The target is the flagellar motor switch protein FliG C-terminal domain-containing protein from Chloroflexota.

Target sequence: MANLDRILTLTDHNIQFWLRTIDEQDLLNGMVGVSAEVRQRVGNNLSPRAKVAVRDYVEAHSDLNQHIIDASIARLESALNMIR

Starting nanobody, numbered sequentially along the chain: QVQLQESGGGLVQAGGSLRLSCAASGGISRFKLLAWFRQAPGKAREFAAGILGSGDIRDYEDSVKGRFTISRDNAKNTMYLQMNSLKPEDTAVYYCAALERFLVASPKDEDWYTYWGKGTQVTVSS

All structures and binding outcomes described here are computed predictions, not measurements.

The first candidate, D59S in the binder's CDR2, is predicted to bind far worse than the starting design. Asp59 forms a salt bridge with the target's Arg49, whereas the shorter, neutral serine makes no lasting contact. The lost charge pairing probably explains the drop, and the starting sequence remains the working design.

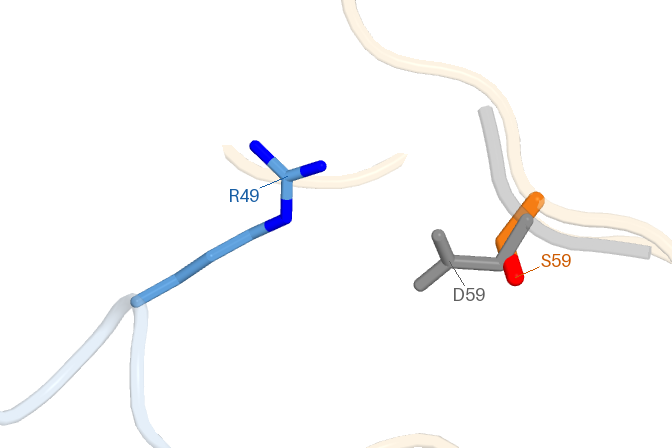
D59S beside target Arg49, with the old side chain in gray, the new one in orange and the target in blue. Each close-up shows one of several predicted models, with close polar atoms joined by dashes; only those that persist from model to model count as bonds in the text.

Under G55D and L99T together, predicted binding improves. In CDR2, Asp55 gains a salt bridge to target Arg49 that glycine cannot make, while position 99 in CDR3 has no steady contact before or after. Other contacts shift too: binder Trp112 reaches target Gln16, and binder Lys32 loses its salt bridge to target Glu24. The new charge pair is a plausible cause, but neither substitution is tested alone. Both enter the working design.

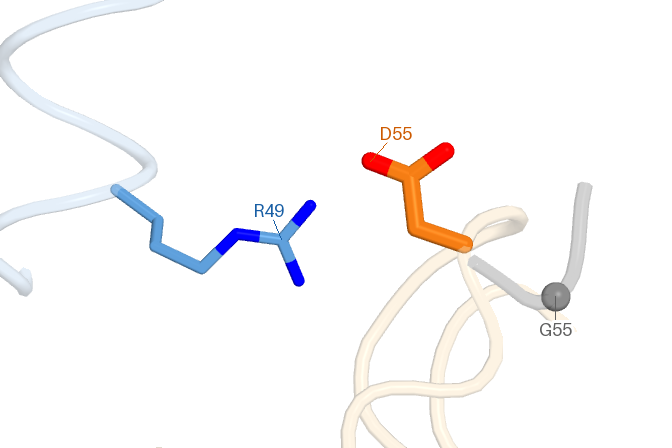
G55D beside target Arg49.

According to the prediction, R101F with W112D makes the binder far worse at holding the target. In the working design's CDR3, Arg101 hydrogen-bonds to the backbone of target Leu19 and Ile22 and pairs with target Glu24, while Trp112 lies against target Gln16, Leu19 and Arg20. The candidate cannot be placed reliably and is dropped. Phenylalanine lacks arginine's polar group and aspartate lacks tryptophan's broad ring, so either could be responsible.

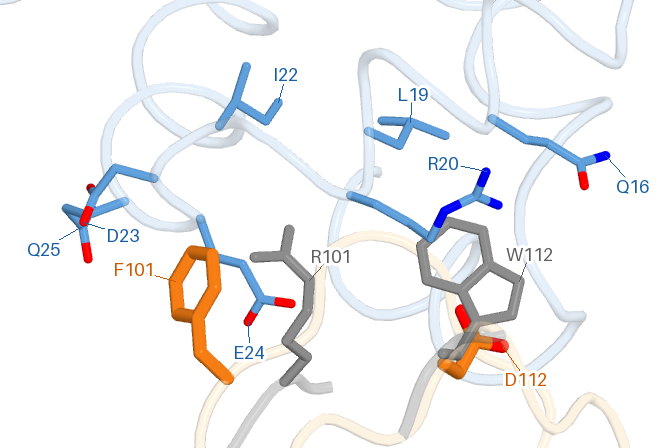
R101F and W112D laid onto the earlier pose, with target residues including Gln16, Leu19, Arg20 and Glu24.

The L103S candidate, compared with the working design, is predicted to bind far worse. Leu103 in CDR3 nestles among target Glu24, Leu27, Leu28 and Ala50, and its backbone hydrogen-bonds to that glutamate. With serine, no dependable binding arrangement emerges. A small polar side chain probably leaves this largely hydrophobic patch unfilled, so leucine stays.

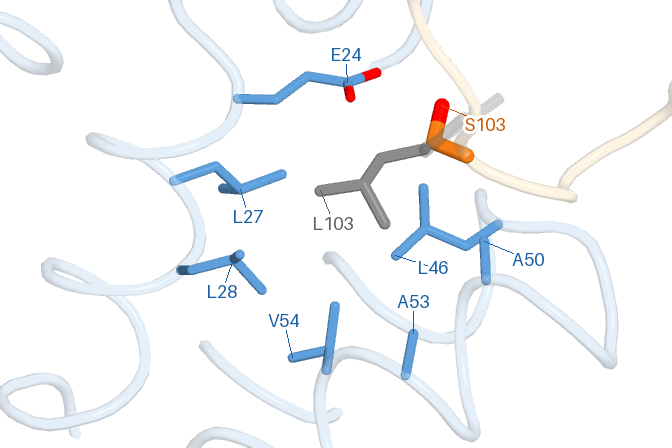
L103S laid onto the earlier pose, with target residues including Glu24, Leu27, Leu28 and Ala50.

Modelled binding is preserved under P107I. Pro107 in CDR3 only grazes target Ser47, and isoleucine makes no persistent contact, although binder Leu52 now rests against target Arg49. Position 107 seems peripheral enough to tolerate the exchange, but with no clear gain the working design keeps proline.

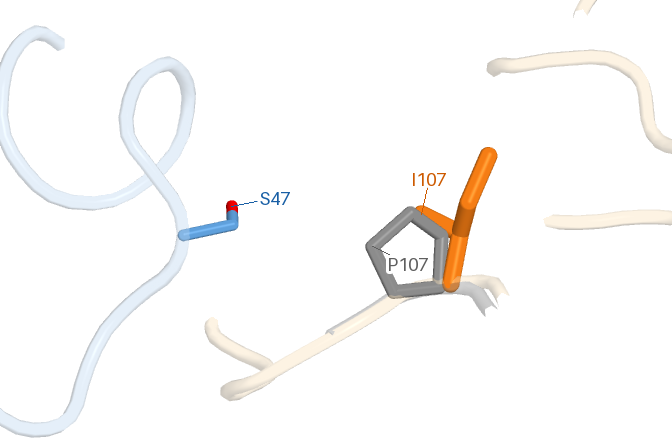
P107I beside target Ser47.

The prediction for A105D is a much weaker hold on the target. Ala105 in CDR3 touches target Gln16 and shares a backbone-to-backbone hydrogen bond with target Ser47. The aspartate candidate has no trustworthy pose and is set aside. Backbone pairing draws the chains close, which may leave little room for a larger, charged side chain.

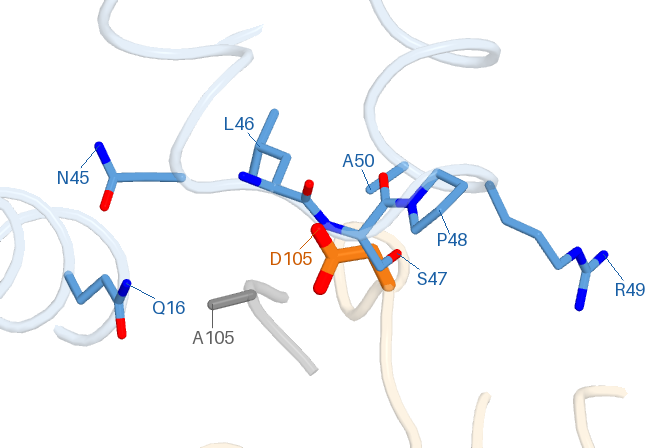
A105D laid onto the earlier pose, with target residues including Gln16, Asn45, Leu46 and Ser47.

Set against the working design, R101I with F102L has far worse computed binding. Isoleucine cannot reproduce the salt bridge and side-chain hydrogen bonds of binder Arg101. Next door, leucine replaces the Phe102 ring that lies on target Arg49 and Ala53. The new complex is too uncertain to read, and the cost cannot be divided between the substitutions. Neither is kept.

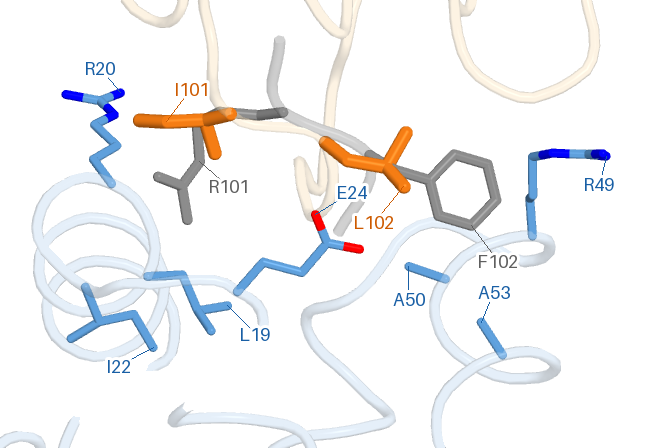
R101I and F102L with target residues including Leu19, Ile22, Glu24, Arg49 and Ala53.

Under L103R, predicted binding is severely impaired. Arginine brings a charge to where the binder's leucine meets target Leu27, Leu28 and Ala50, and the model finds no convincing placement despite the nearby target Glu24. Read alongside serine, this suggests that the site needs nonpolar surface and that length is no substitute. Leu103 stays.

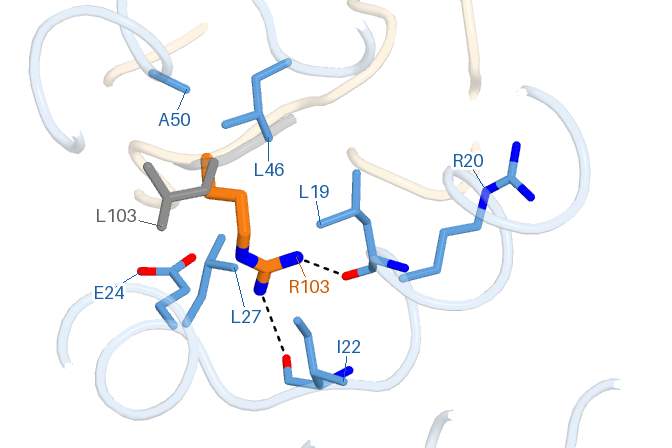
L103R with target residues including Glu24, Leu27, Leu46 and Ala50.

According to the model, V104E leaves the binder far less able to hold the target. Val104 in CDR3 pairs its backbone with that of target Ser47. Glutamate keeps this bond, adds hydrogen bonds to the same serine and forms a salt bridge with target Arg49. However, that arginine loses its salt bridge to binder Asp55 and its packing with binder Phe102, which shifts toward target Glu24 and Leu28. The new contacts may come at the expense of more useful ones, and valine is retained.

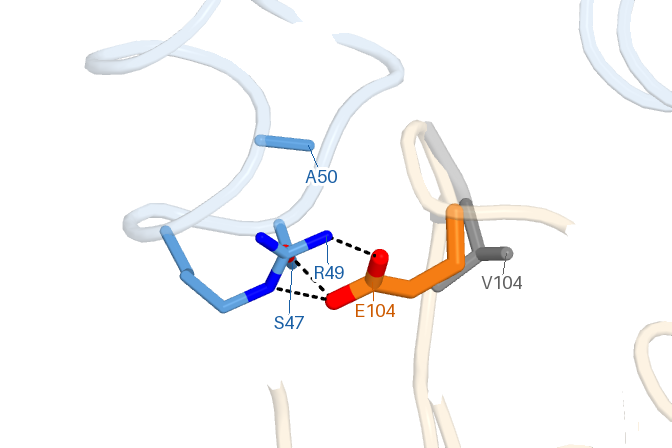
V104E with target Ser47, Arg49 and Ala50.

The D111L candidate is predicted to bind better than the working design. This CDR3 position lies against target Arg20 both before and after, so the contacts alone do not explain the gain. An arginine has a hydrocarbon stem as well as a charged tip, and leucine may suit that stem better than aspartate does. Leu111 is carried forward.

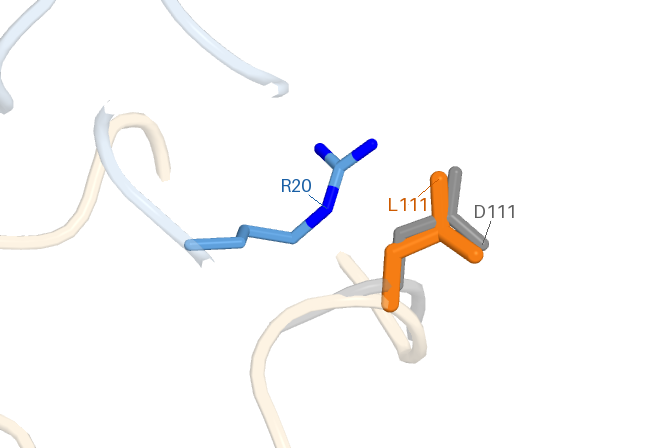
D111L beside target Arg20.

Computed binding is impaired under L103I with L111M. The binder's Ile103 keeps most of leucine's neighbors but trades target Leu28 for Leu46, and its Met111 still meets target Arg20. Meanwhile, binder Arg101 loses its salt bridge to target Glu24, and binder Trp112 parts from target Gln16. Even conservative changes in shape can apparently disturb the rest of the loop, though either substitution could be the cause. Both are discarded.

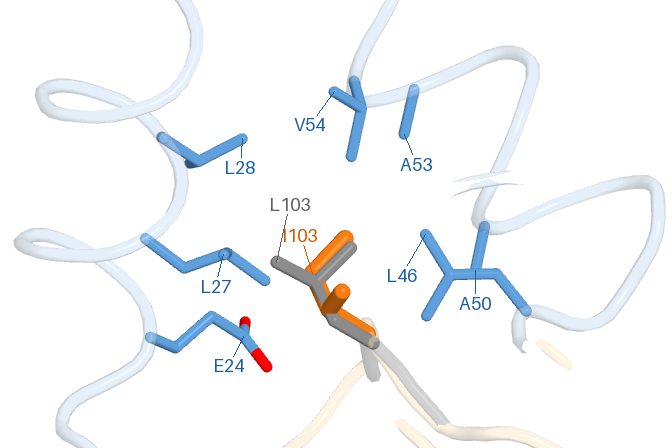
L103I with target residues including Leu27, Leu28, Leu46 and Val54.

By prediction, L52Y with R58T gives the binder a better hold on the target. In CDR2, Leu52 merely brushes target Arg49, whereas Tyr52 packs against it, as aromatic rings often do with arginine. Binder position 58 has no stable contact in either form. The ring may help, as may removing a positive charge from the loop facing that arginine, but the effects are not separated. Both join the working design.

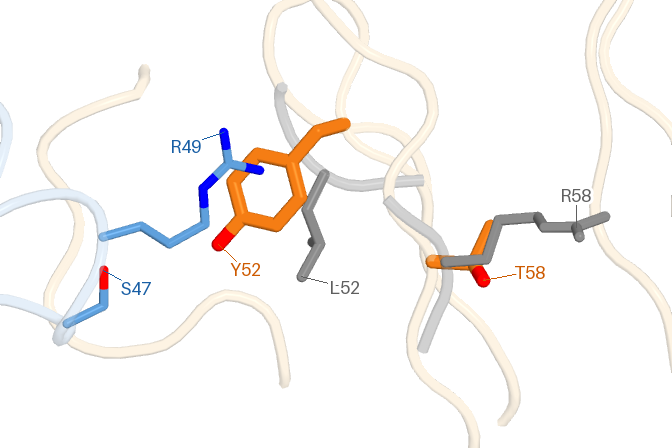
L52Y and R58T with target Ser47 and Arg49.

Compared with this working design, Y52D with W112M is predicted to bind far worse. Binder Asp52 stays against target Arg49 and even adds a salt bridge. Binder Met112, however, only skims target Arg20, where tryptophan covers Gln16, Leu19 and Arg20. An extra charge pair evidently does not ensure a better interface, and the candidate is dropped.

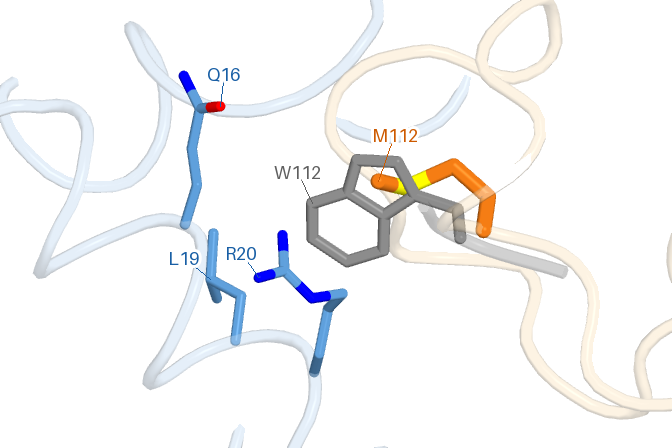
W112M, from the paired substitution, with target Gln16, Leu19 and Arg20.

Under W112M alone, modelled binding is impaired. Methionine rests on target Arg20 but gives up Gln16 and Leu19, suggesting that the breadth of the tryptophan ring matters. The loss is milder than with Y52D included, which implies that aspartate at binder position 52 carries its own cost in that pairing. Trp112 stays.

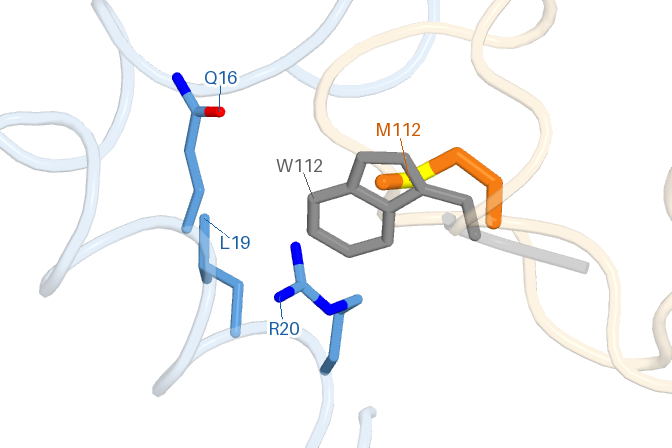
W112M alone, with target Gln16, Leu19 and Arg20.

Together, A105L and W112Q are expected to make the binder far worse at holding the target. Binder Leu105 spreads over target Gln16, Leu19, Arg20 and Leu46 but loses alanine's backbone bond to target Ser47. Binder Gln112 hardly reaches target Arg20, which gains a salt bridge to binder Asp109 and loses its packing with binder Arg101. Covering tryptophan's patch from another position does not appear to compensate, and neither substitution is adopted.

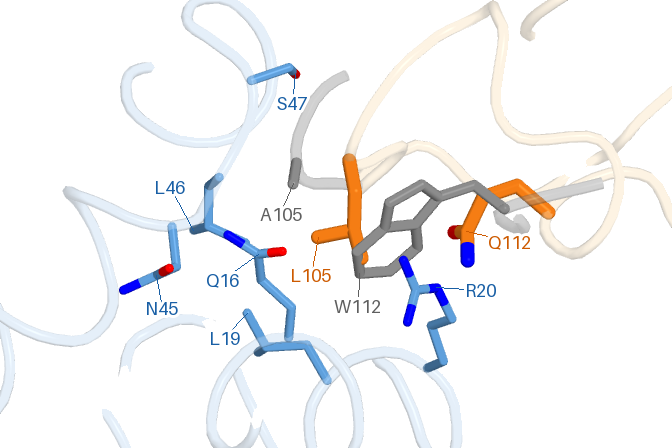
A105L and W112Q with target residues including Gln16, Leu19, Arg20, Leu46 and Ser47.

The candidate with L103D and L111M has far worse predicted binding than the working design. The binder's two leucines meet the hydrophobic patch around target Leu27 and target Arg20, respectively, but their replacements yield no reliable complex. An unfavorable charge at position 103 would fit the serine and arginine results, although methionine's share is unknown. Both leucines remain.

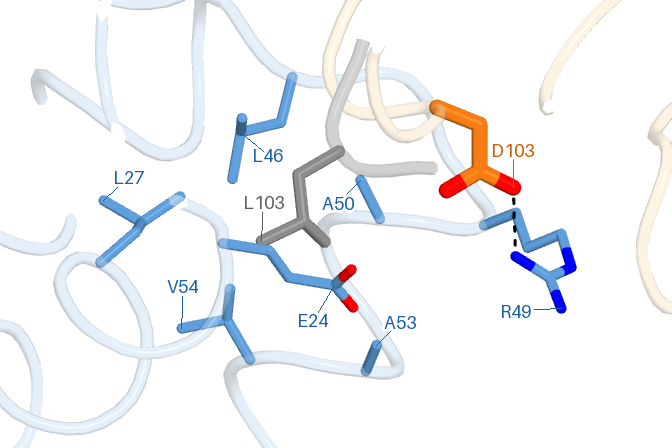
L103D with target residues including Glu24, Leu27, Ala50 and Val54.

Predicted binding is impaired under E100W with A105N. Position 100 in CDR3 makes no sustained contact either way. Binder Asn105 keeps alanine's contacts with target Gln16 and Ser47 and adds a hydrogen bond to the backbone of target Asn45, but binder Trp112 loses touch with that glutamine. Crowding by asparagine is possible, though its effect is not isolated. The pair is not kept.

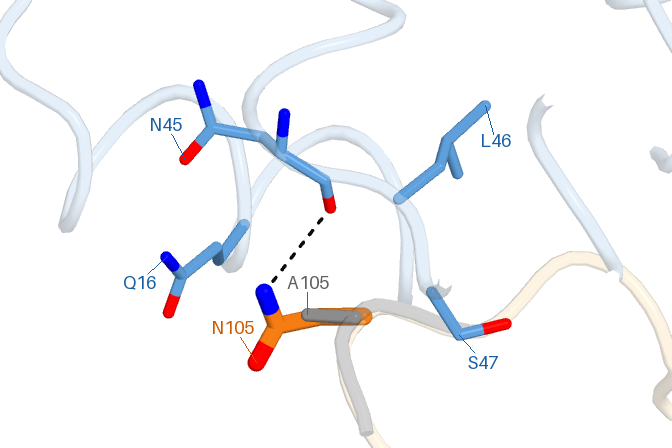
A105N with target Gln16, Asn45, Leu46 and Ser47.

According to the prediction, E100K with F102Y makes the binder no better or worse at holding the target. Binder Lys100 has only a glancing contact with target Glu24. Binder Tyr102 preserves phenylalanine's packing on target Arg49 and Ala53 and adds a hydrogen bond to the arginine. Keeping the ring may explain the tolerance, and the working design is unchanged.

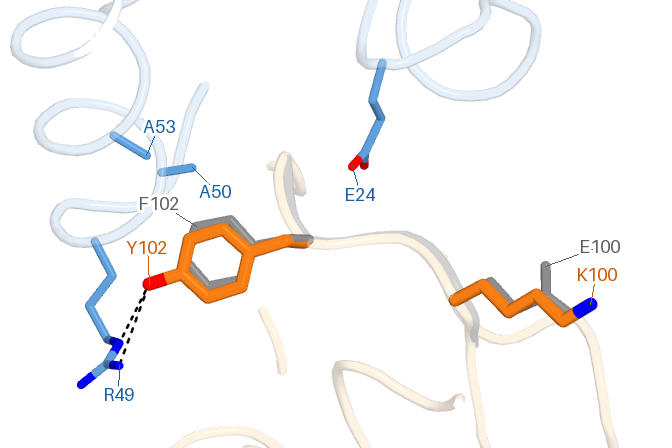
F102Y and E100K with target Glu24, Arg49, Ala50 and Ala53.

The best design overall carries L52Y, G55D, R58T, L99T and D111L. It is predicted to bind far better than the starting nanobody, with a confidently modelled interface.

Final sequence: QVQLQESGGGLVQAGGSLRLSCAASGGISRFKLLAWFRQAPGKAREFAAGIYGSDDITDYEDSVKGRFTISRDNAKNTMYLQMNSLKPEDTAVYYCAATERFLVASPKDELWYTYWGKGTQVTVSS

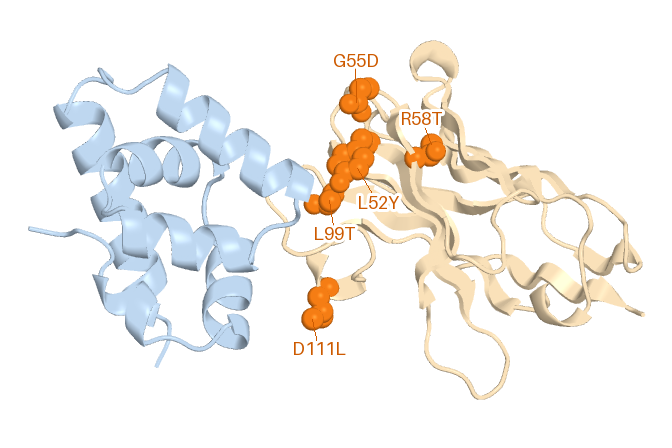
The final complex, with the target in pale blue, the binder in pale orange and side chains that differ from the start as orange spheres.

The predictions favor a binder whose CDR3 carries most of the interface. Its Arg101 bonds to the backbone of target Leu19 and Ile22 and pairs with target Glu24, and an aromatic ring at 102 lies on target Arg49 and Ala53. Leucine at 103 fills the patch formed by target Leu27, Leu28, Ala50 and Val54. The binder's compact Val104 and Ala105 pair with the backbone of target Ser47, while its Leu111 and broad Trp112 cover the target helix around Arg20.

In CDR2, the favored arrangement meets target Arg49 with tyrosine at 52 and aspartate at 55. Binder Asp59 matters in the starting design and is retained, although its salt bridge is not among the final contacts.

The predictions argue against polar or charged residues at binder position 103, acidic residues at 104 or 105, and smaller replacements for Trp112. Replacing Arg101 or putting leucine or asparagine at 105 also looks unfavorable, though only paired substitutions test these. Added salt bridges and hydrogen bonds are not enough by themselves: this target appears to favor additions that leave the CDR3 packing and backbone bonds largely intact.